Mutations in a minibinder against a bacterial aldo/keto reductase

The starting design is a 68-residue minibinder that sets three helices against a mostly helical surface of a bacterial aldo/keto reductase. All structures and binding effects described here are inferred by computation, not observed in experiments.

Target sequence: MPPGVLGRTNRAFPPVWLALGVPSAPEETEPMLALAREAGVPLDITAQPGLWGGRMRGSEDFFSVIGPSHHERATEHSHAIDLTQAHLIETLSAIGREWIDIYWLRIRRPLEEFQIDGALEALESARQDGHVRYLGLACDGPGLSALSVWQFHDAFELLMVDGSDENEAYRTLSSFAAERRVGIVHRVASTAEITAFPSLVTVRNERDVRSALEAGA

Starting binder sequence: NTESKVEARREALEGENGSPEVRAFKKLVKEALENGTEEEKAEAREAQEEQAKLVKAVRRELARARRR

The predicted pose of the binder on its target:
């Protein structure tokens, strides 16, 4: 299946991306890596940044990371900035580069405005400085929580939603994203759950990687 | 500028019926509270509480910007 332009990134992306999970056994690490790099698709390293980032240190591969939501612990705006910057710095250090291609702001629950504003200030500044190429919003909880952020922020070039479509809030949010030309990525736990493209598919062994890449062929 | 950004947020909340996004948020909260599972209702109540804090923060911010 040919690549398609993903929203206002104005860049074509393959239909299947790989979320490199915790390998099901240690011996799977190298076969997974070899296939993933040969395929040349976006690689999300969130599950094991030290492992995957370390193995691909300094490479030109396209990397994605979903933030751990440390801004949820912030007690004030500047604290949210600091927590978000710290995680970005750790990520860049793990991959041995001065930039990451996508940083996803993860929203798991309703948050205070200063927590969101602080996290976004850190990330928008990093994007302006060239340390983050694209900024995404990742829905990792009730869709109402992500919609709450969406109401007041137009910082995102990408939106990540759960690939299942039983959630009306995700469907509503996806409709608004399309109106703003925000690219939508569908996160799924396995190849079997793919219902739309592009999909970010979690893989834990060589067989998973082959299956995911074949689904995008 | 900062005042223009805060005015846009206020308009989204308090303009005639609010922005489409704010209206969709309110509709989904209402639906969850009326027809949702207990988990969906709890999520909706928490989201509603944080939305109310956001509204108050935006009103306060705009009032400060206008006094300068």
């Amino acid at each position: 299946m040919p690549p398609g332009v993903l929203g206002r990134t104005n860049r074509a992306f393959p239909p299947v991306w790989l979320a490199l999970g915790v390998p099901s056994a240690p011996e799977e690490t190298e076969p997974m890596l070899a296939l993933a790099r040969e395929a040349g698709v976006p690689l999300d390293i969130t599950a094991q940044p030290g492992l995957w980032g370390g193995r691909m240190r300094g490479s030109e591969d396209f990397f994605s990371v979903i933030g751990p939501s440390h801004h949820e612990r912030a007690t004030e705006h500047s604290h949210a900035i600091d927590l978000t910057q710290a995680h970005l710095i750790e990520t860049l250090s793990a991959i041995g580069r001065e930039w990451i291609d996508i940083y996803w702001l993860r929203i798991r629950r309703p948050l205070e405005e200063f927590q969101i504003d602080g996290a976004l200030e850190a990330l928008e500044s990093a994007r302006q400085d060239g340390h983050v190429r694209y900024l995404g919003l990742a829905c990792d909880g009730p869709g109402l929580s992500a919609l709450s952020v969406w109401q007041f922020h137009d910082a995102f070039e990408l939106l990540m939603v759960d690939g299942s479509d039983e959630n009306e809030a995700y469907r509503t949010l996806s409709s608004f994203a399309a109106e703003r030309r925000v690219g939508i990525v569908h996160r799924v736990a396995s190849t079997a759950e793919i219902t739309a493209f592009p999909s970010l598919v979690t893989v834990r062994n060589e067989r998973d990687v082959r299956s995911a890449l074949e689904a995008g062929a | 500028n900062t005042e223009s950004k805060v005015e846009a947020r206020r308009e989204a909340l308090e303009g005639e019926n609010g922005s489409p996004e704010v209206r969709a948020f309110k509709k989904l909260v209402k639906e969850a509270l009326e027809n949702g599972t207990e988990e969906e209702k709890a999520e909706a109540r928490e989201a509603q509480e944080e939305q109310a804090k956001l509204v108050k923060a935006v009103r306060r911010e705009l009032a400060r910007a206008r006094r300068r």

On the binder's first helix, R9 forms salt bridges with target E113 and D117, and joins L13 against target F152. The second helix lays F25, L28 and V29 over the patch around target L144, while P20, E21 and A24 meet target F176. The third runs past the target loop from P110 to E112, and its Q51 hydrogen bonds to target Q151. Each variant is made from, and compared with, the best design so far, called the parent. Mutations are always in the binder.

1. Binding is evaluated for E50L, which is predicted to help greatly. In the third helix, E50 rests on target P110 with its negative charge close to that of target E112. Leucine keeps the P110 contact and also lies against target L111 and E112. The gain probably comes from replacing charge repulsion with nonpolar packing along this loop. This variant becomes the parent.

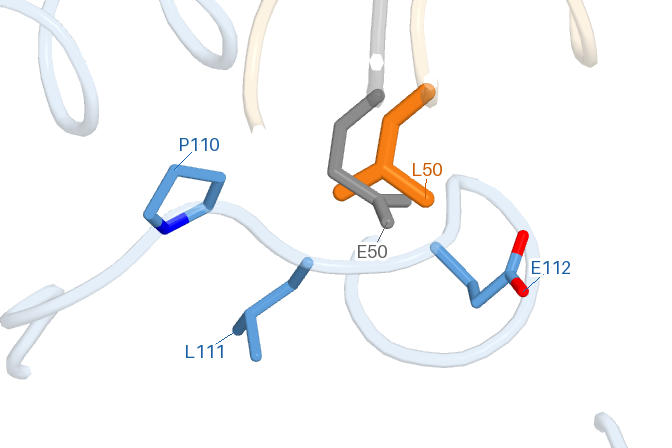
E50L beside target P110, L111 and E112, with the old side chain in gray, the new one in orange and target residues in blue. These views use one predicted model apiece and draw its polar contacts as dashes; the description keeps to bonds found in a majority of the models.

2. Under E21P and A24V together, predicted affinity drops sharply. In the parent's second helix, both residues touch target F176, and E21 also meets target Q151 and pairs with target R180. The variant cannot be placed reliably on the target. Proline removes the charge and valine may crowd F176, but their effects cannot be separated.

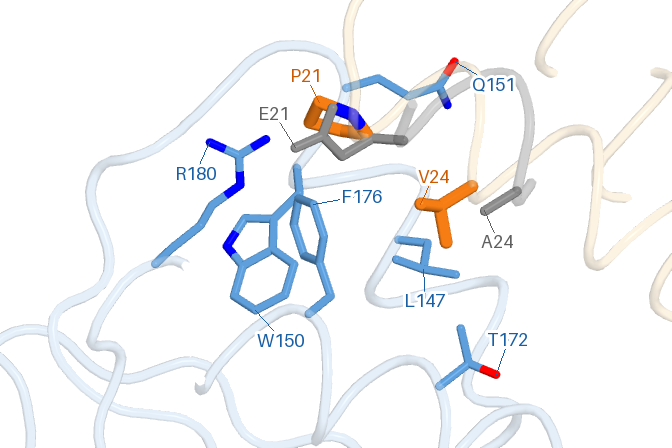
E21P and A24V, with target residues including Q151, F176 and R180.

3. The variant with V22L and L50V probably binds less strongly, by the model's estimate. V22, in the second helix, sits against target Q151 and F152, whereas leucine only grazes Q151. Valine at position 50 holds target P110 and L111 but no longer reaches E112. Either mutation could be responsible, and new hydrogen bonds from binder R9 do not make up the loss.

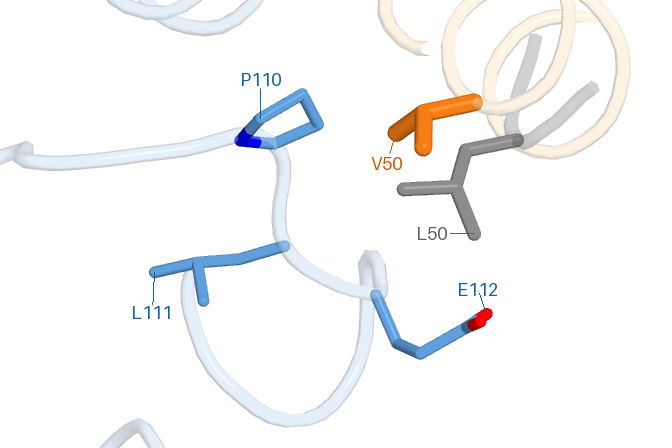
L50V beside target P110, L111 and E112.

4. The model estimates that Q51W greatly diminishes binding. Glutamine at this third-helix position hydrogen bonds to target Q151, and with tryptophan no dependable binding arrangement emerges. The large, rigid ring probably can neither reproduce that bond nor fit the available space.

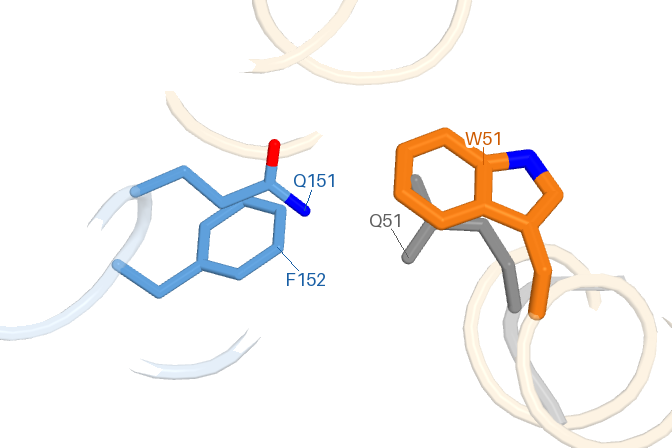
Q51W with target Q151 and F152.

5. Predicted binding strength for R9L is lower than for the parent. Arginine lies against target E113 and F152 and forms salt bridges with E113 and D117. Leucine retains only the F152 contact. It seems to substitute for the hydrocarbon stem of arginine while offering nothing to the target's acidic residues.

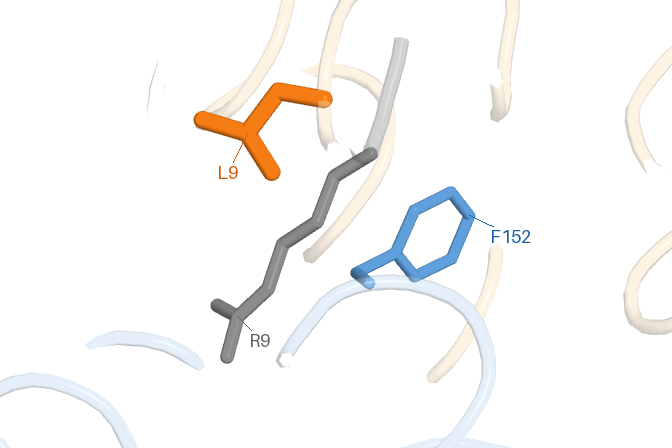
R9L next to target F152, with the old binder laid onto the new pose.

6. For A44F, the computed direction of binding is steeply downward. A44, in the third helix, only brushes target L144, and the phenylalanine variant has no trustworthy placement on the target. A light contact need not mean spare room: the ring may collide with the target or disturb the binder's own helices.

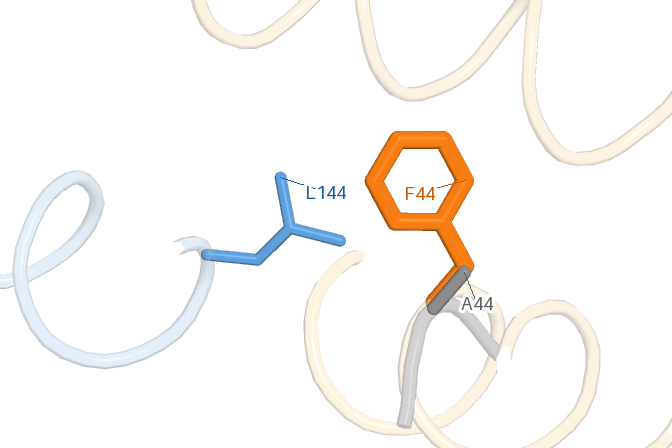
A44F near target L144.

7. Binding is evaluated for E16D with V22I, a pair predicted to hurt it badly. Loop position 16 has no lasting target contact with either acid, and isoleucine at position 22 touches target Q151 and F152 just as valine does. Farther away, binder E43 loses its contacts with target P110 and S145, and binder E46 its salt bridge to target R109, although packing on target L144 increases. Contacts at the mutated sites do not explain the drop.

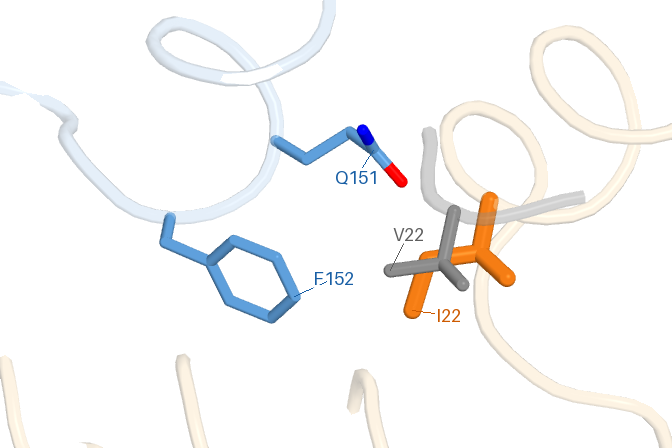
V22I with target Q151 and F152.

8. Under A47M, modelled affinity hardly moves. Alanine and methionine both touch target P110 from the third helix, so the longer side chain finds no new partner. Some contacts elsewhere lapse, including the salt bridge from binder E46 to target R109, without evident cost. The parent keeps alanine.

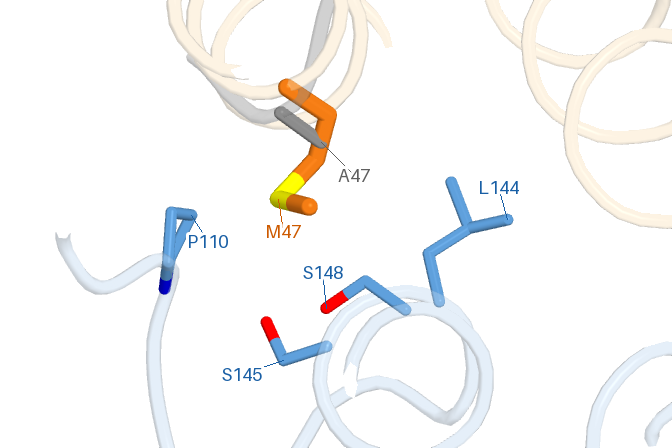
A47M among target P110, L144, S145 and S148.

9. The F25S variant is expected to bind far less strongly. From the second helix, F25 spans target L144, L147, S148 and Q151. With serine, the model finds no convincing complex. A small polar side chain presumably cannot cover the target leucines as the aromatic ring does.

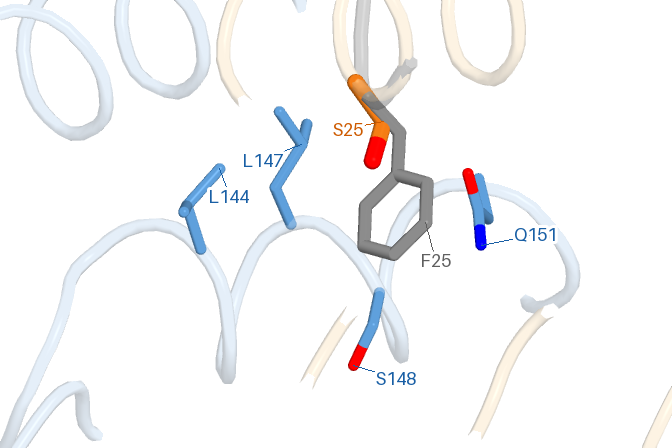
F25S facing target L144, L147, S148 and Q151.

10. The model estimates that A44N severely diminishes binding. Alanine makes only glancing contact with target L144, yet asparagine, like phenylalanine, leaves the binder's position uncertain. Since a polar and an aromatic replacement both fare badly, small size is probably what matters here.

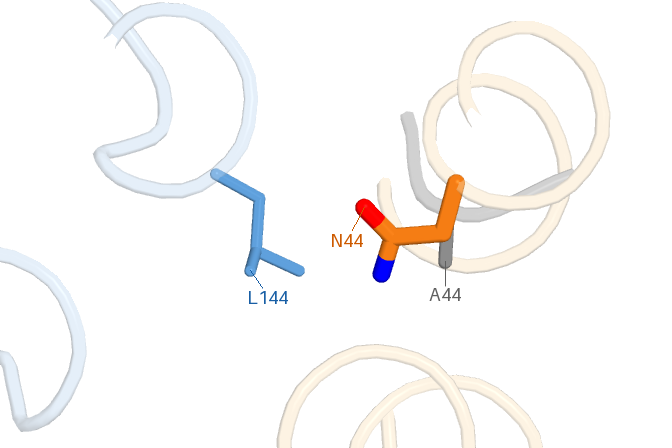
A44N near target L144.

11. Computed binding strength for V22S seems about level with the parent. Serine gives up valine's packing against target Q151 and F152 and instead hydrogen bonds to Q151. The polar contact may roughly repay the lost nonpolar ones. The mutation is not carried forward.

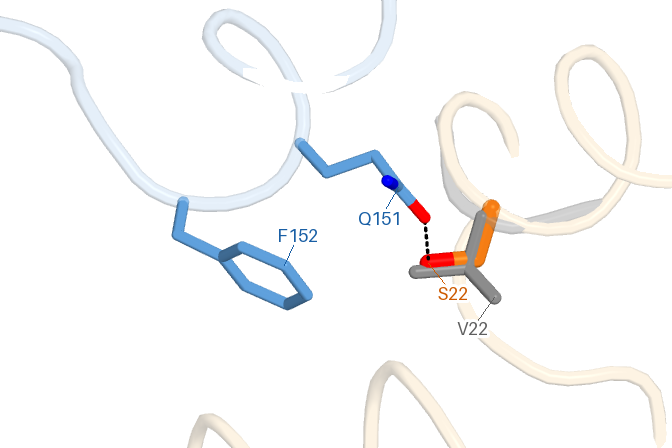
V22S with target Q151 and F152.

12. For R9H with F25Y, the predicted direction of binding is downward. Histidine stays on target F152 but loses the salt bridges to target E113 and D117. Tyrosine touches the same target residues as phenylalanine. The resemblance to R9L suggests that the lost charge matters, though a cost from the tyrosine hydroxyl cannot be excluded.

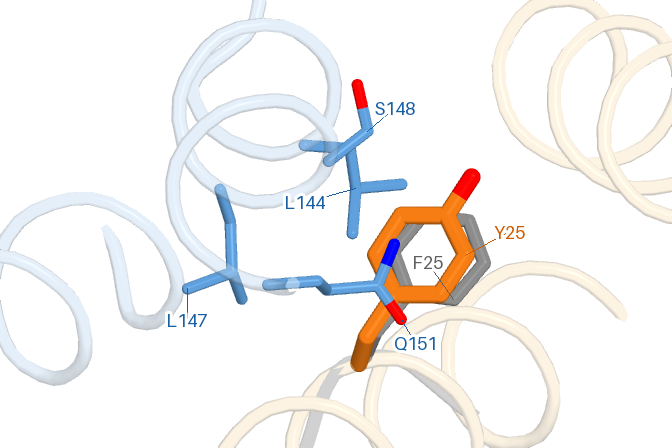
F25Y facing target L144, L147, S148 and Q151.

13. Binding is evaluated for E46K, which is computed to hurt it greatly. In the parent's third helix, E46 pairs with target R109 and leans on target P110. The lysine variant yields no reliable pose. Because A47M loses the same salt bridge harmlessly, placing a positive charge near R109 may be the larger problem.

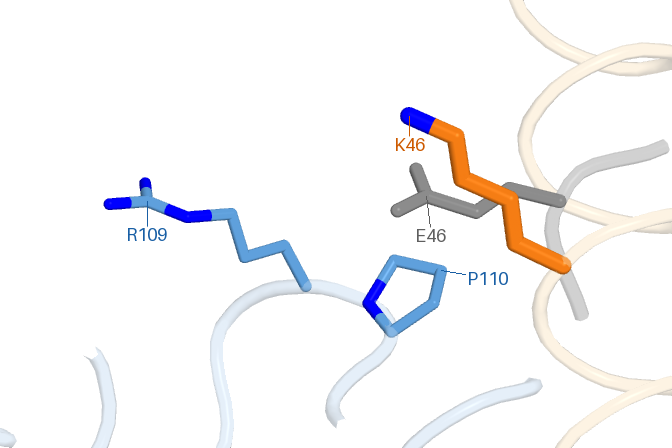
E46K beside target R109 and P110.

14. Under L13F, predicted affinity falls a long way. L13 rests against target F152 from the first helix, and with phenylalanine the binder's placement becomes doubtful. Aromatic rings can stack favorably, but this site probably lacks the room or geometry for another ring.

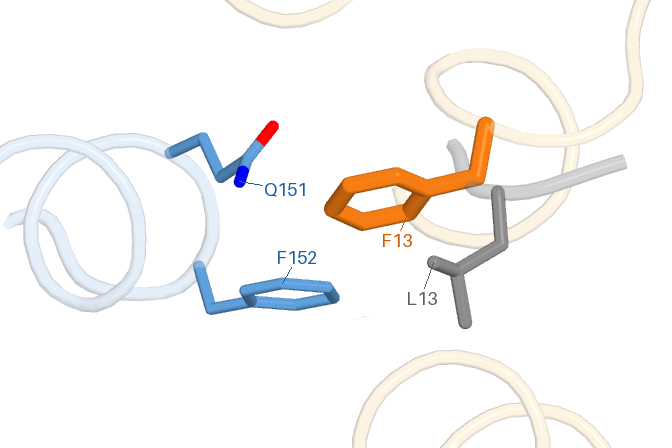
L13F with target Q151 and F152.

15. The variant with E3R and A8V is predicted to bind more strongly. Neither original residue has a persistent target contact. R3, in the N-terminal loop, forms a salt bridge and a backbone hydrogen bond with target D154, and lies against target R180 despite their like charges. V8, in the first helix, meets target F152, H153 and D154. The wider interface appears to outweigh losses elsewhere, including the salt bridge from binder E21 to target R180. Neither mutation can be credited alone, and both pass into the new parent.

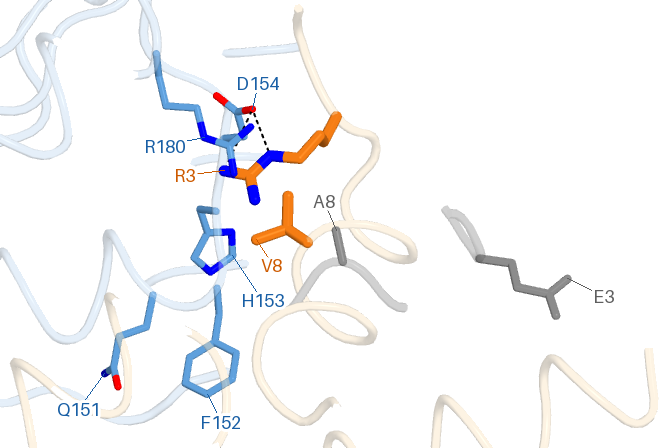
E3R and A8V with target F152, H153, D154 and R180, the old binder laid onto the new pose.

16. The model estimates that L50I boosts binding. Isoleucine keeps target P110 and L111 and releases E112. Meanwhile binder R9 gains hydrogen bonds to target H153 and the backbone of F152, and binder A57 reaches target E113. The binder may be settling into a better seat. However, the earlier variant containing L50V shows similar contacts and fares worse, with V22L also present, so branching alone is not an established cause. This variant becomes the parent.

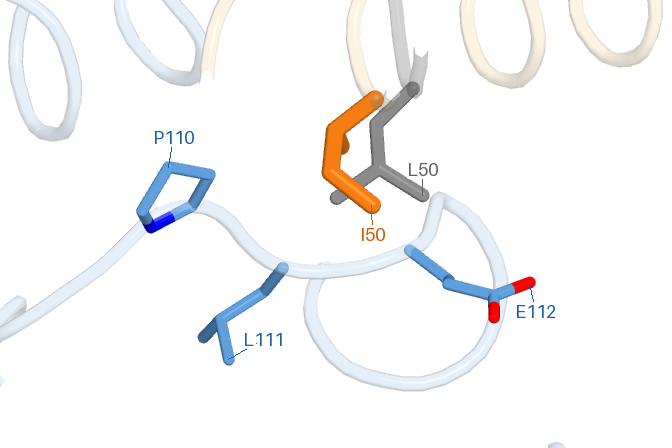
L50I beside target P110, L111 and E112.

17. Predicted binding strength for V22L alone is far lower than for the parent. Valine sits against target Q151, while leucine scarcely reaches it. Binder R3 also loses packing against target D154 and R180, as does binder V8 against D154. Leucine may shift the binder enough to loosen its N-terminal contacts, and it may also have contributed to the loss when paired with L50V. The parent keeps valine.

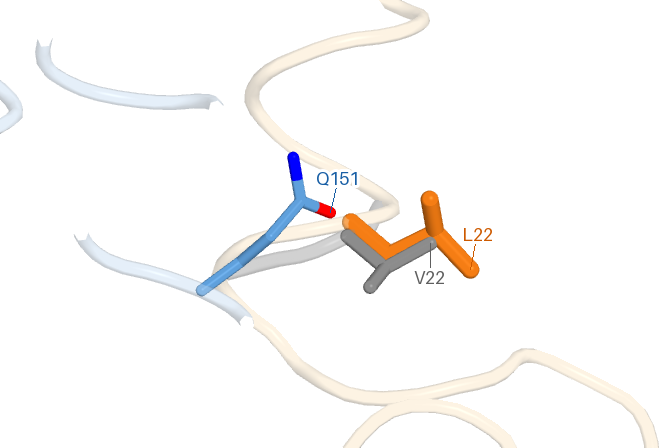
V22L next to target Q151.

The best design overall is variant 16, which carries E3R, A8V and E50I relative to the start. It is predicted to bind far better than the starting design, and its interface is modelled with confidence.

Final binder sequence: NTRSKVEVRREALEGENGSPEVRAFKKLVKEALENGTEEEKAEAREAQEIQAKLVKAVRRELARARRR

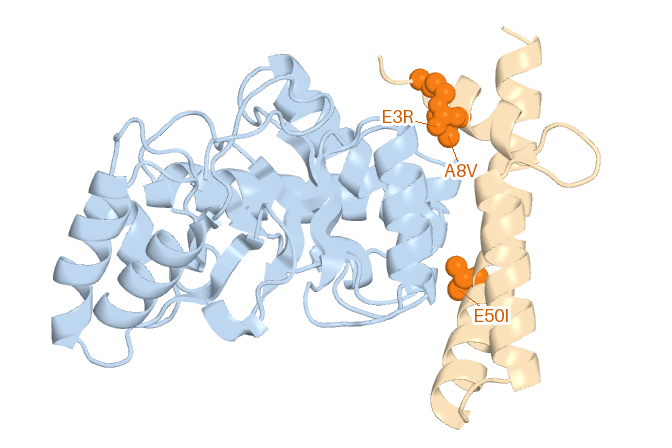
The whole final complex, with the target in pale blue, the binder in pale orange and side chains that differ from the start as orange spheres.

The predictions favor a binder that covers the target's nonpolar patches with closely fitted side chains. That means phenylalanine at position 25 over target L144 and L147, and leucine at 13 against target F152. At position 50, beside target P110 and L111, they favor isoleucine, followed by leucine, over an acid that approaches target E112.

Around these patches, they favor matched polar partners: arginine at position 9 for target E113, glutamine at 51 for target Q151, and glutamate over lysine at 46 near target R109. Arginine at 3 and valine at 8, supported only as a pair, extend the interface to target D154.

The predictions argue against added bulk at positions 13, 44 and 51, serine at 25, and the combination of proline at 21 with valine at 24 beside target F176. Position 22 accepts valine or serine but disfavors leucine, and isoleucine there remains suspect. Position 47 tolerates methionine with no expected gain in binding.